Client: The target is a RidA family protein: MPPAHIVSHNPATVHPPAGGYSMGLELTQHRRLLFISGQVPERADGSVPEGFEAQCEQAWRNVREVLAAAGLGVAHLVKVTTFLTDRSQVVANRAIRRAMLGDHQPALTVVVVETVDSKWLLEIEAIAAE

The starting minibinder is: GLTTAEVDRLFMEAYGKSLDEVQVELYAAKISITDQLEAIGNSDPALKRRLETAKSEIEQVLRLIAEFKANN

Modelled complex:
Amino acid sequence: MPPAHIVSHNPATVHPPAGGYSMGLELTQHRRLLFISGQVPERADGSVPEGFEAQCEQAWRNVREVLAAAGLGVAHLVKVTTFLTDRSQVVANRAIRRAMLGDHQPALTVVVVETVDSKWLLEIEAIAAE
Amino acid sequence: GLTTAEVDRLFMEAYGKSLDEVQVELYAAKISITDQLEAIGNSDPALKRRLETAKSEIEQVLRLIAEFKANN
Repeated sequence: MPPAHIVSHNPATVHPPAGGYSMGLELTQHRRLLFISGQVPERADGSVPEGFEAQCEQAWRNVREVLAAAGLGVAHLVKVTTFLTDRSQVVANRAIRRAMLGDHQPALTVVVVETVDSKWLLEIEAIAAE
Repeated sequence: GLTTAEVDRLFMEAYGKSLDEVQVELYAAKISITDQLEAIGNSDPALKRRLETAKSEIEQVLRLIAEFKANN
């Protein structure tokens, strides 16, 4: 169930969002906030899938597991920050994010960085609210 | 060969969806199948095999889309 008091703001004076996110997501009222530490693309046993797509899916699954532990789902996400390691990953990242979020459009940041372990091709941190 | 933009236009004309939208839908199906495989575990081996086959076929199409986009 989506959070009860979330409002999207996409003013015409700002370049419109492409790829399933909101330019602003306002919480007008909430019962709790969940801060999700950056999820690296590790499986529960610490192994890392090969390739960006598999890692991106795994990092999102880890985000979903943290949400589920709090009794939440992706519709409760209000902010997502994705740290990529290469510009070539942007298209697949957008497609997988849209697939994970469905119609939900949280606020979003995507940047290219170096992760602390070169095996991790991305990292996703997030904030959820109810 | 055709560019990604030209392919997107052709897909939109023929199917009402861009190649990007098809890619998103294929990932969504893969994710749904993966969730279902986790939920059933080994409780229904026939269904498990069918879902694994469907997942593999979706992965092949996603790989072709990625290769096309990388080269065009």

Consultant: All structures and binding outcomes here come from computed models of the complex, not from measurements.

Client: What does p.Asp20Leu/p.Glu38Asp do? In binder helix 2, Asp20 grazes target Arg94, and Glu38 forms a salt bridge with target Arg61.

Consultant: It is predicted to be neutral, so the starting design remains the current lead. Leu20 meets target Ala95 as binder Gln23 loses that contact, possibly an even trade. Asp38 keeps the bridge.

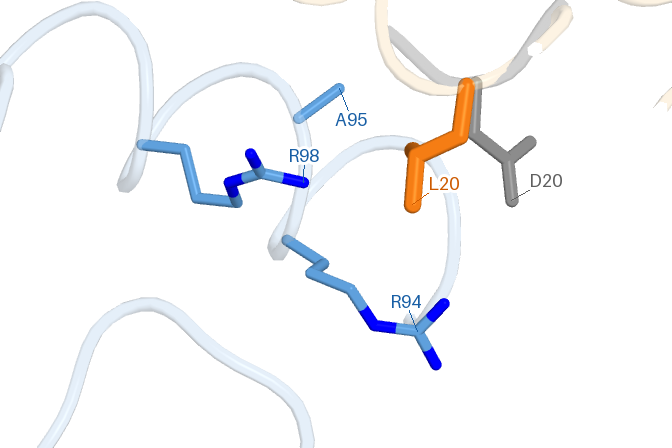
Binder p.Asp20Leu near target Arg94, Ala95 and Arg98, with the old side chain gray, the new one orange and target residues blue. In every panel, a dashed line is a polar contact in that particular model; the text counts only contacts that most of the models share.

Client: And p.Glu21Ala/p.Ala28Gly/p.Lys30Arg, also in helix 2? Glu21 brushes target Arg98, Ala28 rests on target Ala99, and Lys30 pairs with target Glu57.

Consultant: Predicted binding is weaker. Arg30 bridges target Glu53 and Glu57, but Gly28 hardly reaches Ala99 and Ala21 has no lasting contact. Glycine may cost both packing and helix stability.

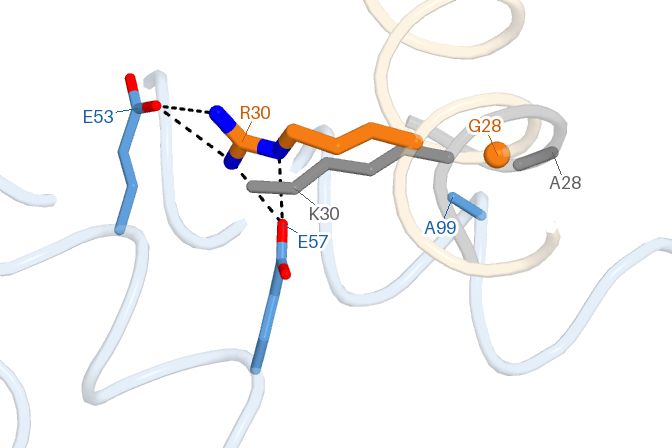
Binder p.Lys30Arg/p.Ala28Gly with target Glu53, Glu57 and Ala99.

Client: What about p.Tyr27Phe/p.Glu38Asp/p.Glu67Asp? Tyr27 in helix 2 covers target Ala95 and Ile96, Glu38 bridges target Arg61, and Glu67 in helix 3 has no stable partner.

Consultant: This variant scores level with the current lead. Phe27 keeps both contacts and adds target Glu53, while Asp38 retains the bridge. The tyrosine hydroxyl appears dispensable.

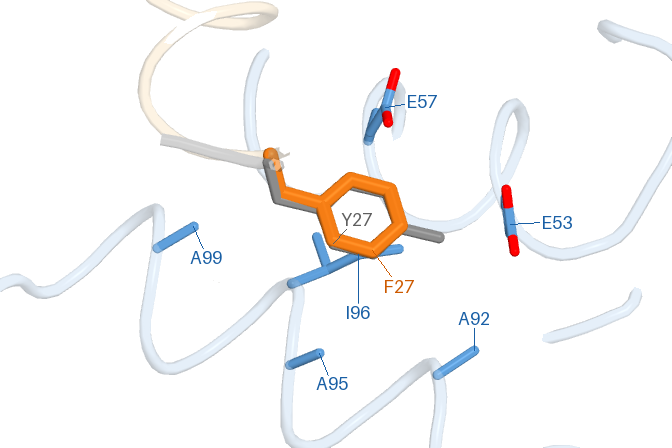
Binder p.Tyr27Phe with target Glu53, Ala95 and Ile96.

Client: How does p.Glu21Asp/p.Lys69Phe fare? Glu21 skims target Arg98, and Lys69 in helix 3 leans on target Val91.

Consultant: It is predicted to be beneficial and becomes the current lead. Asp21 forms a salt bridge with Arg98, and Phe69 gives Val91 a nonpolar neighbor. Either could explain the gain.

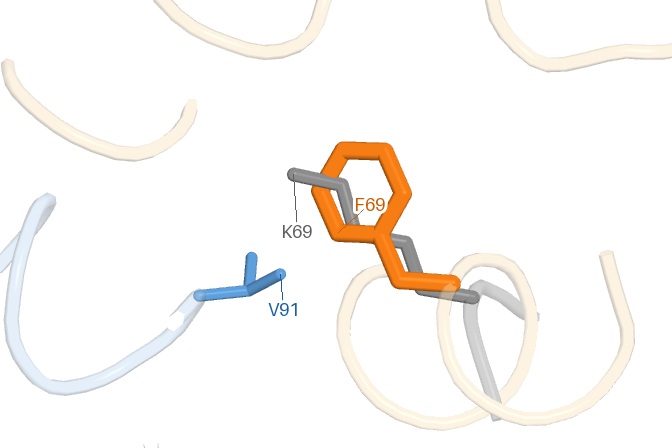
Binder p.Lys69Phe beside target Val91.

Client: What of p.Ala28Tyr/p.Asp35Glu? Ala28 sits against target Ala99, and Asp35, further along helix 2, bridges target Arg61 and Arg64.

Consultant: The modelled interaction gets much weaker. Glu35 bridges only Arg64, and Tyr28 touches Ala99 while binder Ile31 loses it. The ring may crowd the helices, and the longer acid may fit the arginine pair poorly.

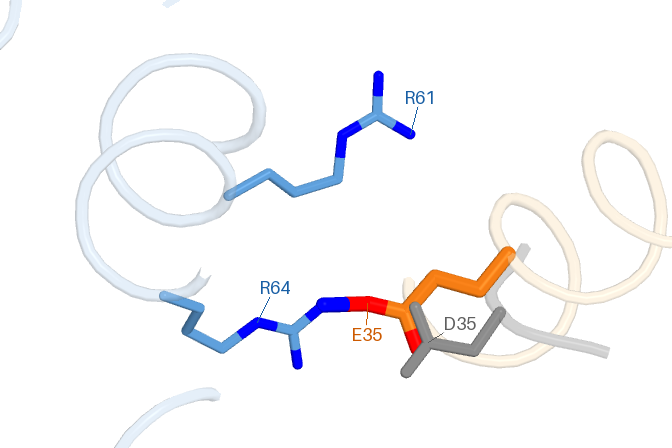
Binder p.Asp35Glu with target Arg61 and Arg64.

Client: And p.Tyr27Met/p.Ala28Val/p.Thr34Asp? Tyr27 hydrogen-bonds to target Glu53 and covers Ala95 and Ile96. Ala28 meets target Ala99, and Thr34 lies against target Arg61.

Consultant: It scores far below the current lead. The binder cannot be placed reliably, so there are no new contacts to interpret.

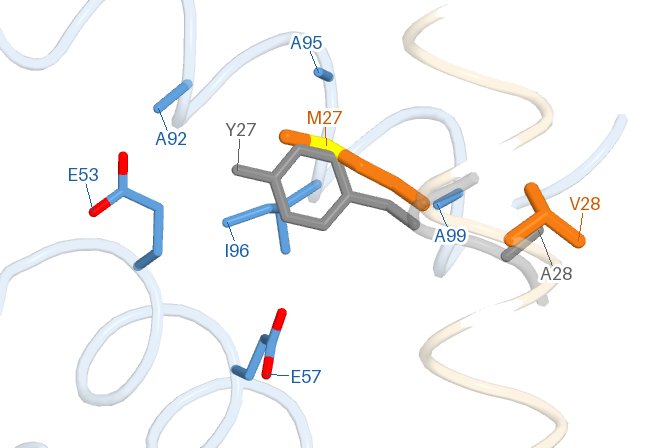
Binder p.Tyr27Met/p.Ala28Val with target Glu53, Ala95, Ile96 and Ala99.

Client: What happens with p.Val24Thr/p.Phe69Lys? Val24 in helix 2 nestles among target Ala95, Arg98 and Ala99, and Phe69 contacts target Val91.

Consultant: Predicted binding is much weaker. Thr24 hydrogen-bonds to Arg98 but loses Ala95, while Lys69 still reaches Val91. Both mutations put polar groups beside nonpolar surface, which is probably costly.

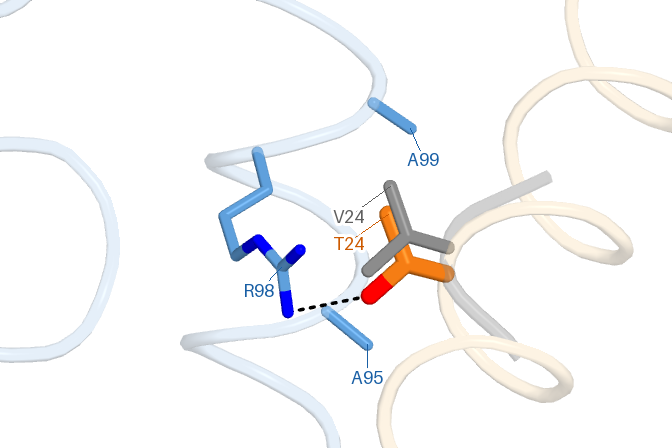
Binder p.Val24Thr with target Ala95, Arg98 and Ala99.

Client: How about p.Gln23Asn/p.Ile31Leu in helix 2? Gln23 touches target Ala95. Ile31 contacts target Ala99 and Met100, with a backbone hydrogen bond to Arg61.

Consultant: This is a poorer predicted binder. The shorter Asn23 scarcely reaches Ala95, and Leu31 meets target Glu57 and Met100 but not Ala99. A looser fit over the alanines may be responsible.

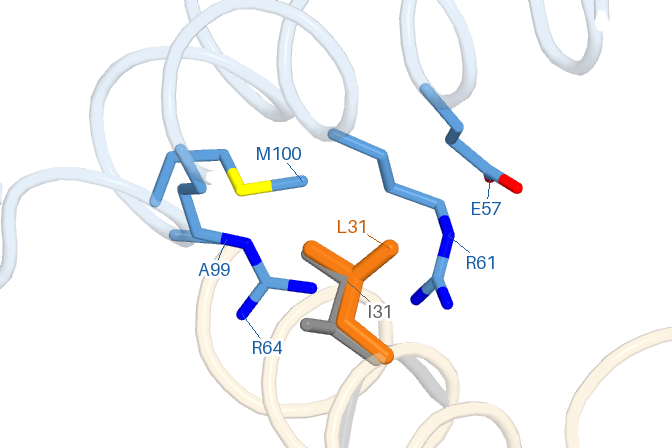
Binder p.Ile31Leu with target Glu57, Arg61, Ala99 and Met100.

Client: And p.Asp21Val/p.Ile31Gln? Asp21 bridges target Arg98, and Ile31 has the same target partners, Arg61, Ala99 and Met100.

Consultant: The pair is predicted to be deleterious. Val21 loses the bridge. Gln31 hydrogen-bonds to Arg61 and touches target Arg64 and Met100, but leaves Ala99. The new contacts apparently fail to cover those losses.

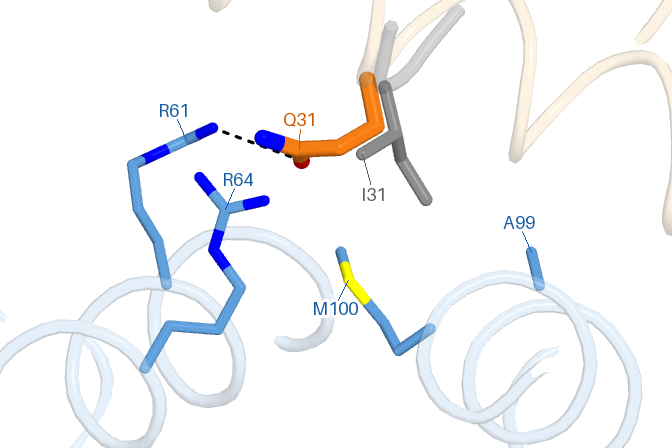
Binder p.Ile31Gln with target Arg61, Arg64, Ala99 and Met100.

Client: What does p.Tyr27Phe/p.Lys30His/p.Leu47Glu do? Tyr27 engages target Glu53, Ala95 and Ile96, Lys30 bridges target Glu57, and Leu47 in helix 3 makes no lasting target contact.

Consultant: The modelled interaction gets stronger, making this the current lead. Phe27 lies against the same partners, His30 hydrogen-bonds to Glu57, and binder Ile31 now touches Glu57 too. Glu47 stays off the interface. Phe27 appeared earlier in a neutral variant, which hints at His30 or Glu47, but neither is isolated.

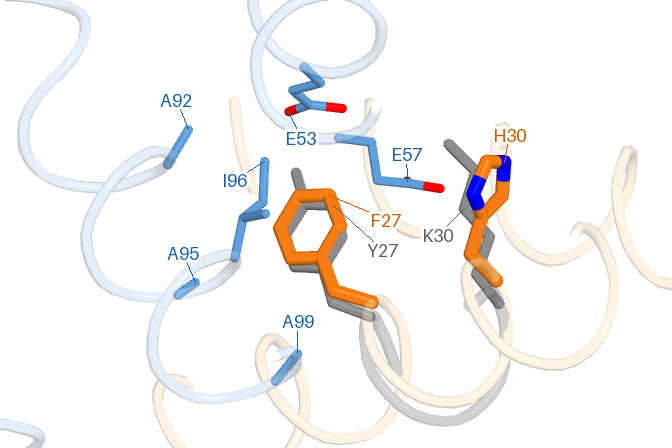
Binder p.Tyr27Phe/p.Lys30His with target Glu53, Glu57, Ala95 and Ile96.

Client: What about p.Thr34Trp/p.Asp35Pro/p.Ala66Asn? Thr34 touches target Arg61, Asp35 bridges target Arg61 and Arg64, and Ala66 in helix 3 grazes target Glu53.

Consultant: It is a far poorer predicted binder. Asn66 hydrogen-bonds to Glu53, but Trp34 only brushes target Glu57 and Arg61. Pro35 gives up the salt bridges and probably distorts the helix.

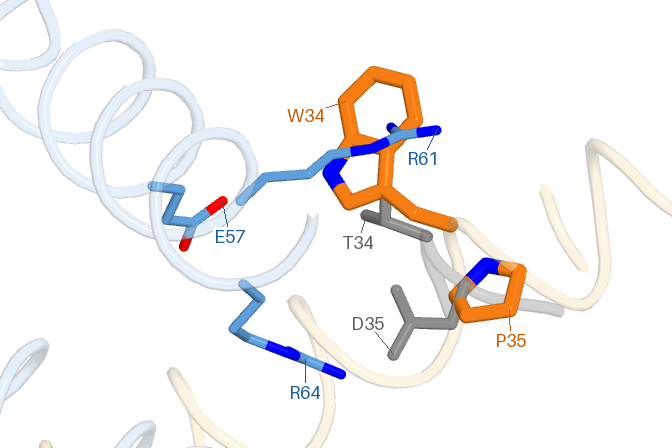
Binder p.Thr34Trp/p.Asp35Pro with target Glu57, Arg61 and Arg64.

Client: And p.Ala28Met/p.His30Asn? Ala28 rests on target Ala99, and His30 hydrogen-bonds to target Glu57.

Consultant: That scores below the current lead. Met28 still meets Ala99, but Asn30 loses the hydrogen bond, perhaps for lack of reach. Extra bulk at position 28 may also contribute.

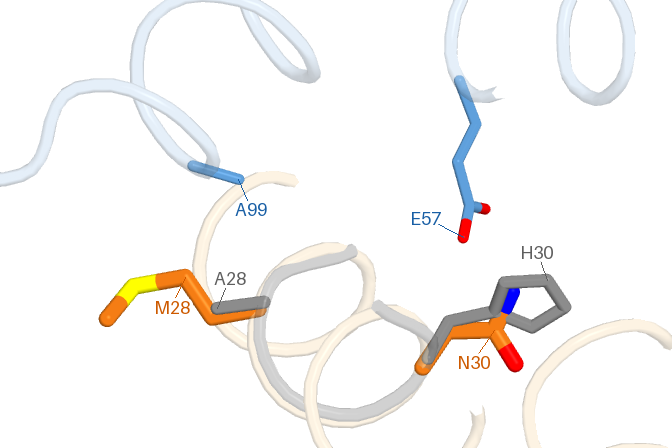
Binder p.Ala28Met/p.His30Asn with target Glu57 and Ala99.

Client: How does p.Glu38Asp/p.Leu64Pro fare? Glu38 now only skims target Arg61, and binder Leu64 in helix 3 has no stable target partner.

Consultant: Predicted binding is essentially unchanged, and the current lead stays. Asp38 also skims Arg61, and Pro64 gains no contact.

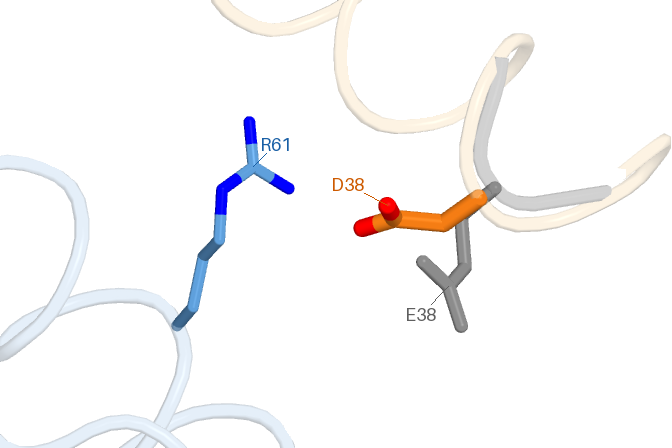
Binder p.Glu38Asp beside target Arg61.

Client: What of p.Thr4Lys/p.Leu64Pro? Neither Thr4, in helix 1, nor Leu64 consistently touches the target.

Consultant: It scores above the current lead and replaces it. Neither new residue engages the target, though binder Glu38 regains its bridge to target Arg61. The effect seems indirect, and the contacts do not show how it arises.

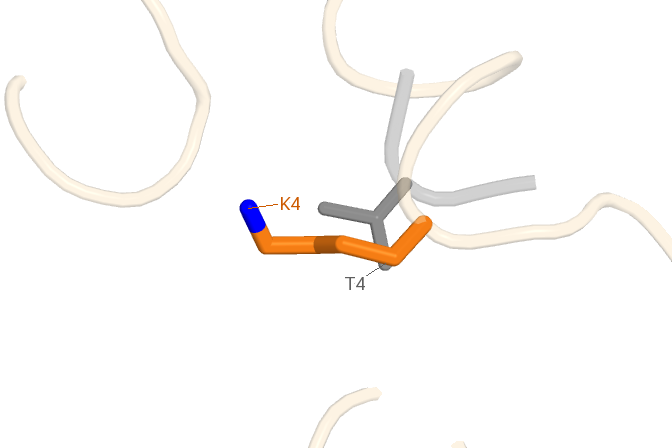
Binder p.Thr4Lys, with no target residue near enough to draw.

Client: And p.Arg9Ala/p.Glu38Asp? Arg9 in helix 1 is off the interface, and Glu38 bridges target Arg61.

Consultant: The variant is predicted to be neutral and is not kept. Ala9 makes no contact and Asp38 only grazes Arg61, suggesting this bridge matters little.

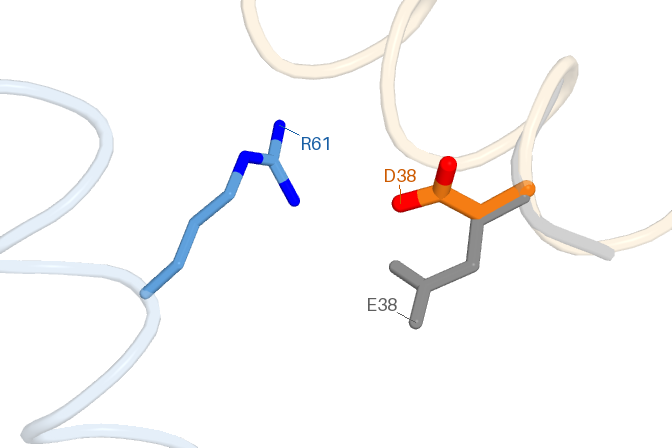
Binder p.Glu38Asp with target Arg61.

Client: What happens with p.Gln23Tyr/p.Phe69Tyr? Gln23 contacts target Ala95, and Phe69 contacts target Val91.

Consultant: The modelled interaction is about as strong, so the current lead stands. Tyr23 spans Val91 and Ala95, and Tyr69 keeps Val91, while binder Asp20 loses a bridge to target Arg94. Both positions seem to tolerate tyrosine.

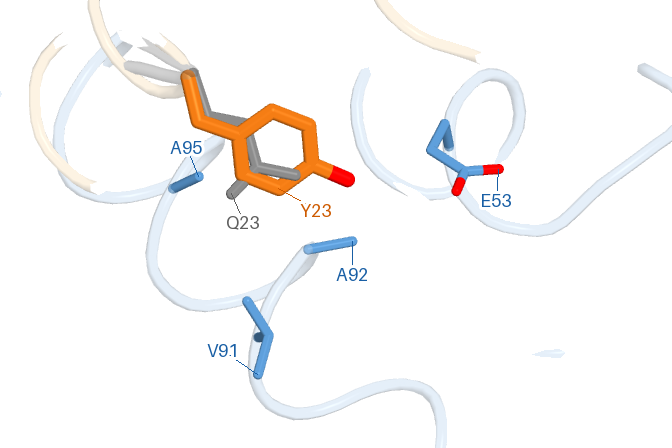
Binder p.Gln23Tyr with target Glu53, Val91, Ala92 and Ala95.

Client: How about p.Phe27Trp/p.Ile31Val/p.Asp35Lys? Phe27 touches target Glu53, Ala95 and Ile96; Ile31 touches target Glu57, Ala99 and Met100; Asp35 bridges target Arg61 and Arg64.

Consultant: It is predicted to be strongly deleterious, and no dependable bound arrangement emerges. Repulsion between Lys35 and the arginines is plausible, as is a poor fit of the resized nonpolar residues.

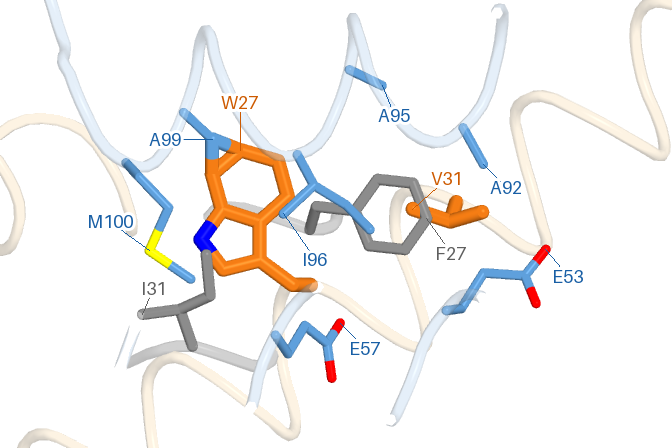
Binder p.Phe27Trp/p.Ile31Val with target Glu53, Glu57, Ala95, Ile96, Ala99 and Met100.

Client: And p.His30Lys/p.Phe69Lys? His30 hydrogen-bonds to target Glu57, and Phe69 lies against target Val91.

Consultant: Predicted binding is far weaker, although Lys30 bridges Glu57 and Lys69 still touches Val91. Binder Asp20 loses its bridge to target Arg94. Both variants restoring Lys69 fall sharply, suggesting that Val91 favors an aromatic neighbor, though neither isolates that mutation.

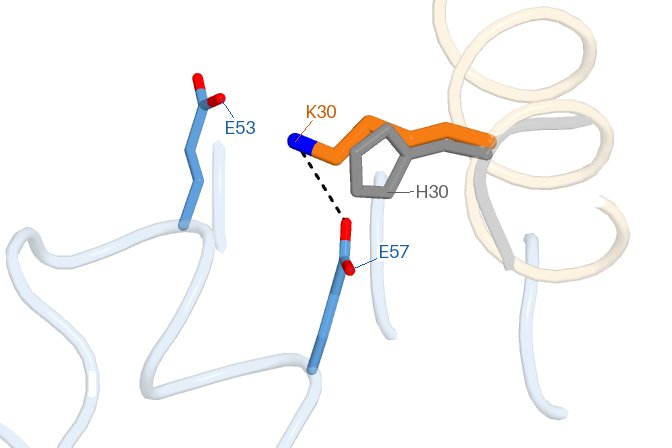
Binder p.His30Lys with target Glu53 and Glu57.

Client: Which design is best overall?

Consultant: The one carrying p.Thr4Lys/p.Glu21Asp/p.Tyr27Phe/p.Lys30His/p.Leu47Glu/p.Leu64Pro/p.Lys69Phe. It scores far above the start, with a confidently predicted interface. Its sequence is: GLTKAEVDRLFMEAYGKSLDDVQVELFAAHISITDQLEAIGNSDPAEKRRLETAKSEIEQVLRPIAEFFANN

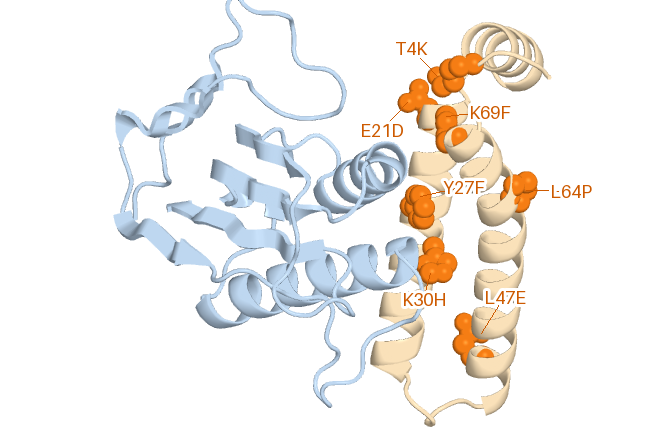
The final complex, with the target pale blue, the binder pale orange and side chains that differ from the start as orange spheres.

Client: What does this target want from a binder?

Consultant: The predictions favor a snug nonpolar face on binder helix 2, with Val24, Phe27, a small Ala28 and Ile31 covering target Ala95, Ile96, Ala99 and Met100. From helix 3, they favor phenylalanine or tyrosine at position 69 against target Val91. Around that core, they favor Asp35 between target Arg61 and Arg64, Asp21 beside target Arg98, and His30 hydrogen-bonded to target Glu57. Binder position 38 accepts either acid.

They argue against polar residues at binder positions 24 and 31, resizing Ala28, replacing Asp35, and lysine at 69. Since every variant combines mutations, these single-position preferences remain inferences.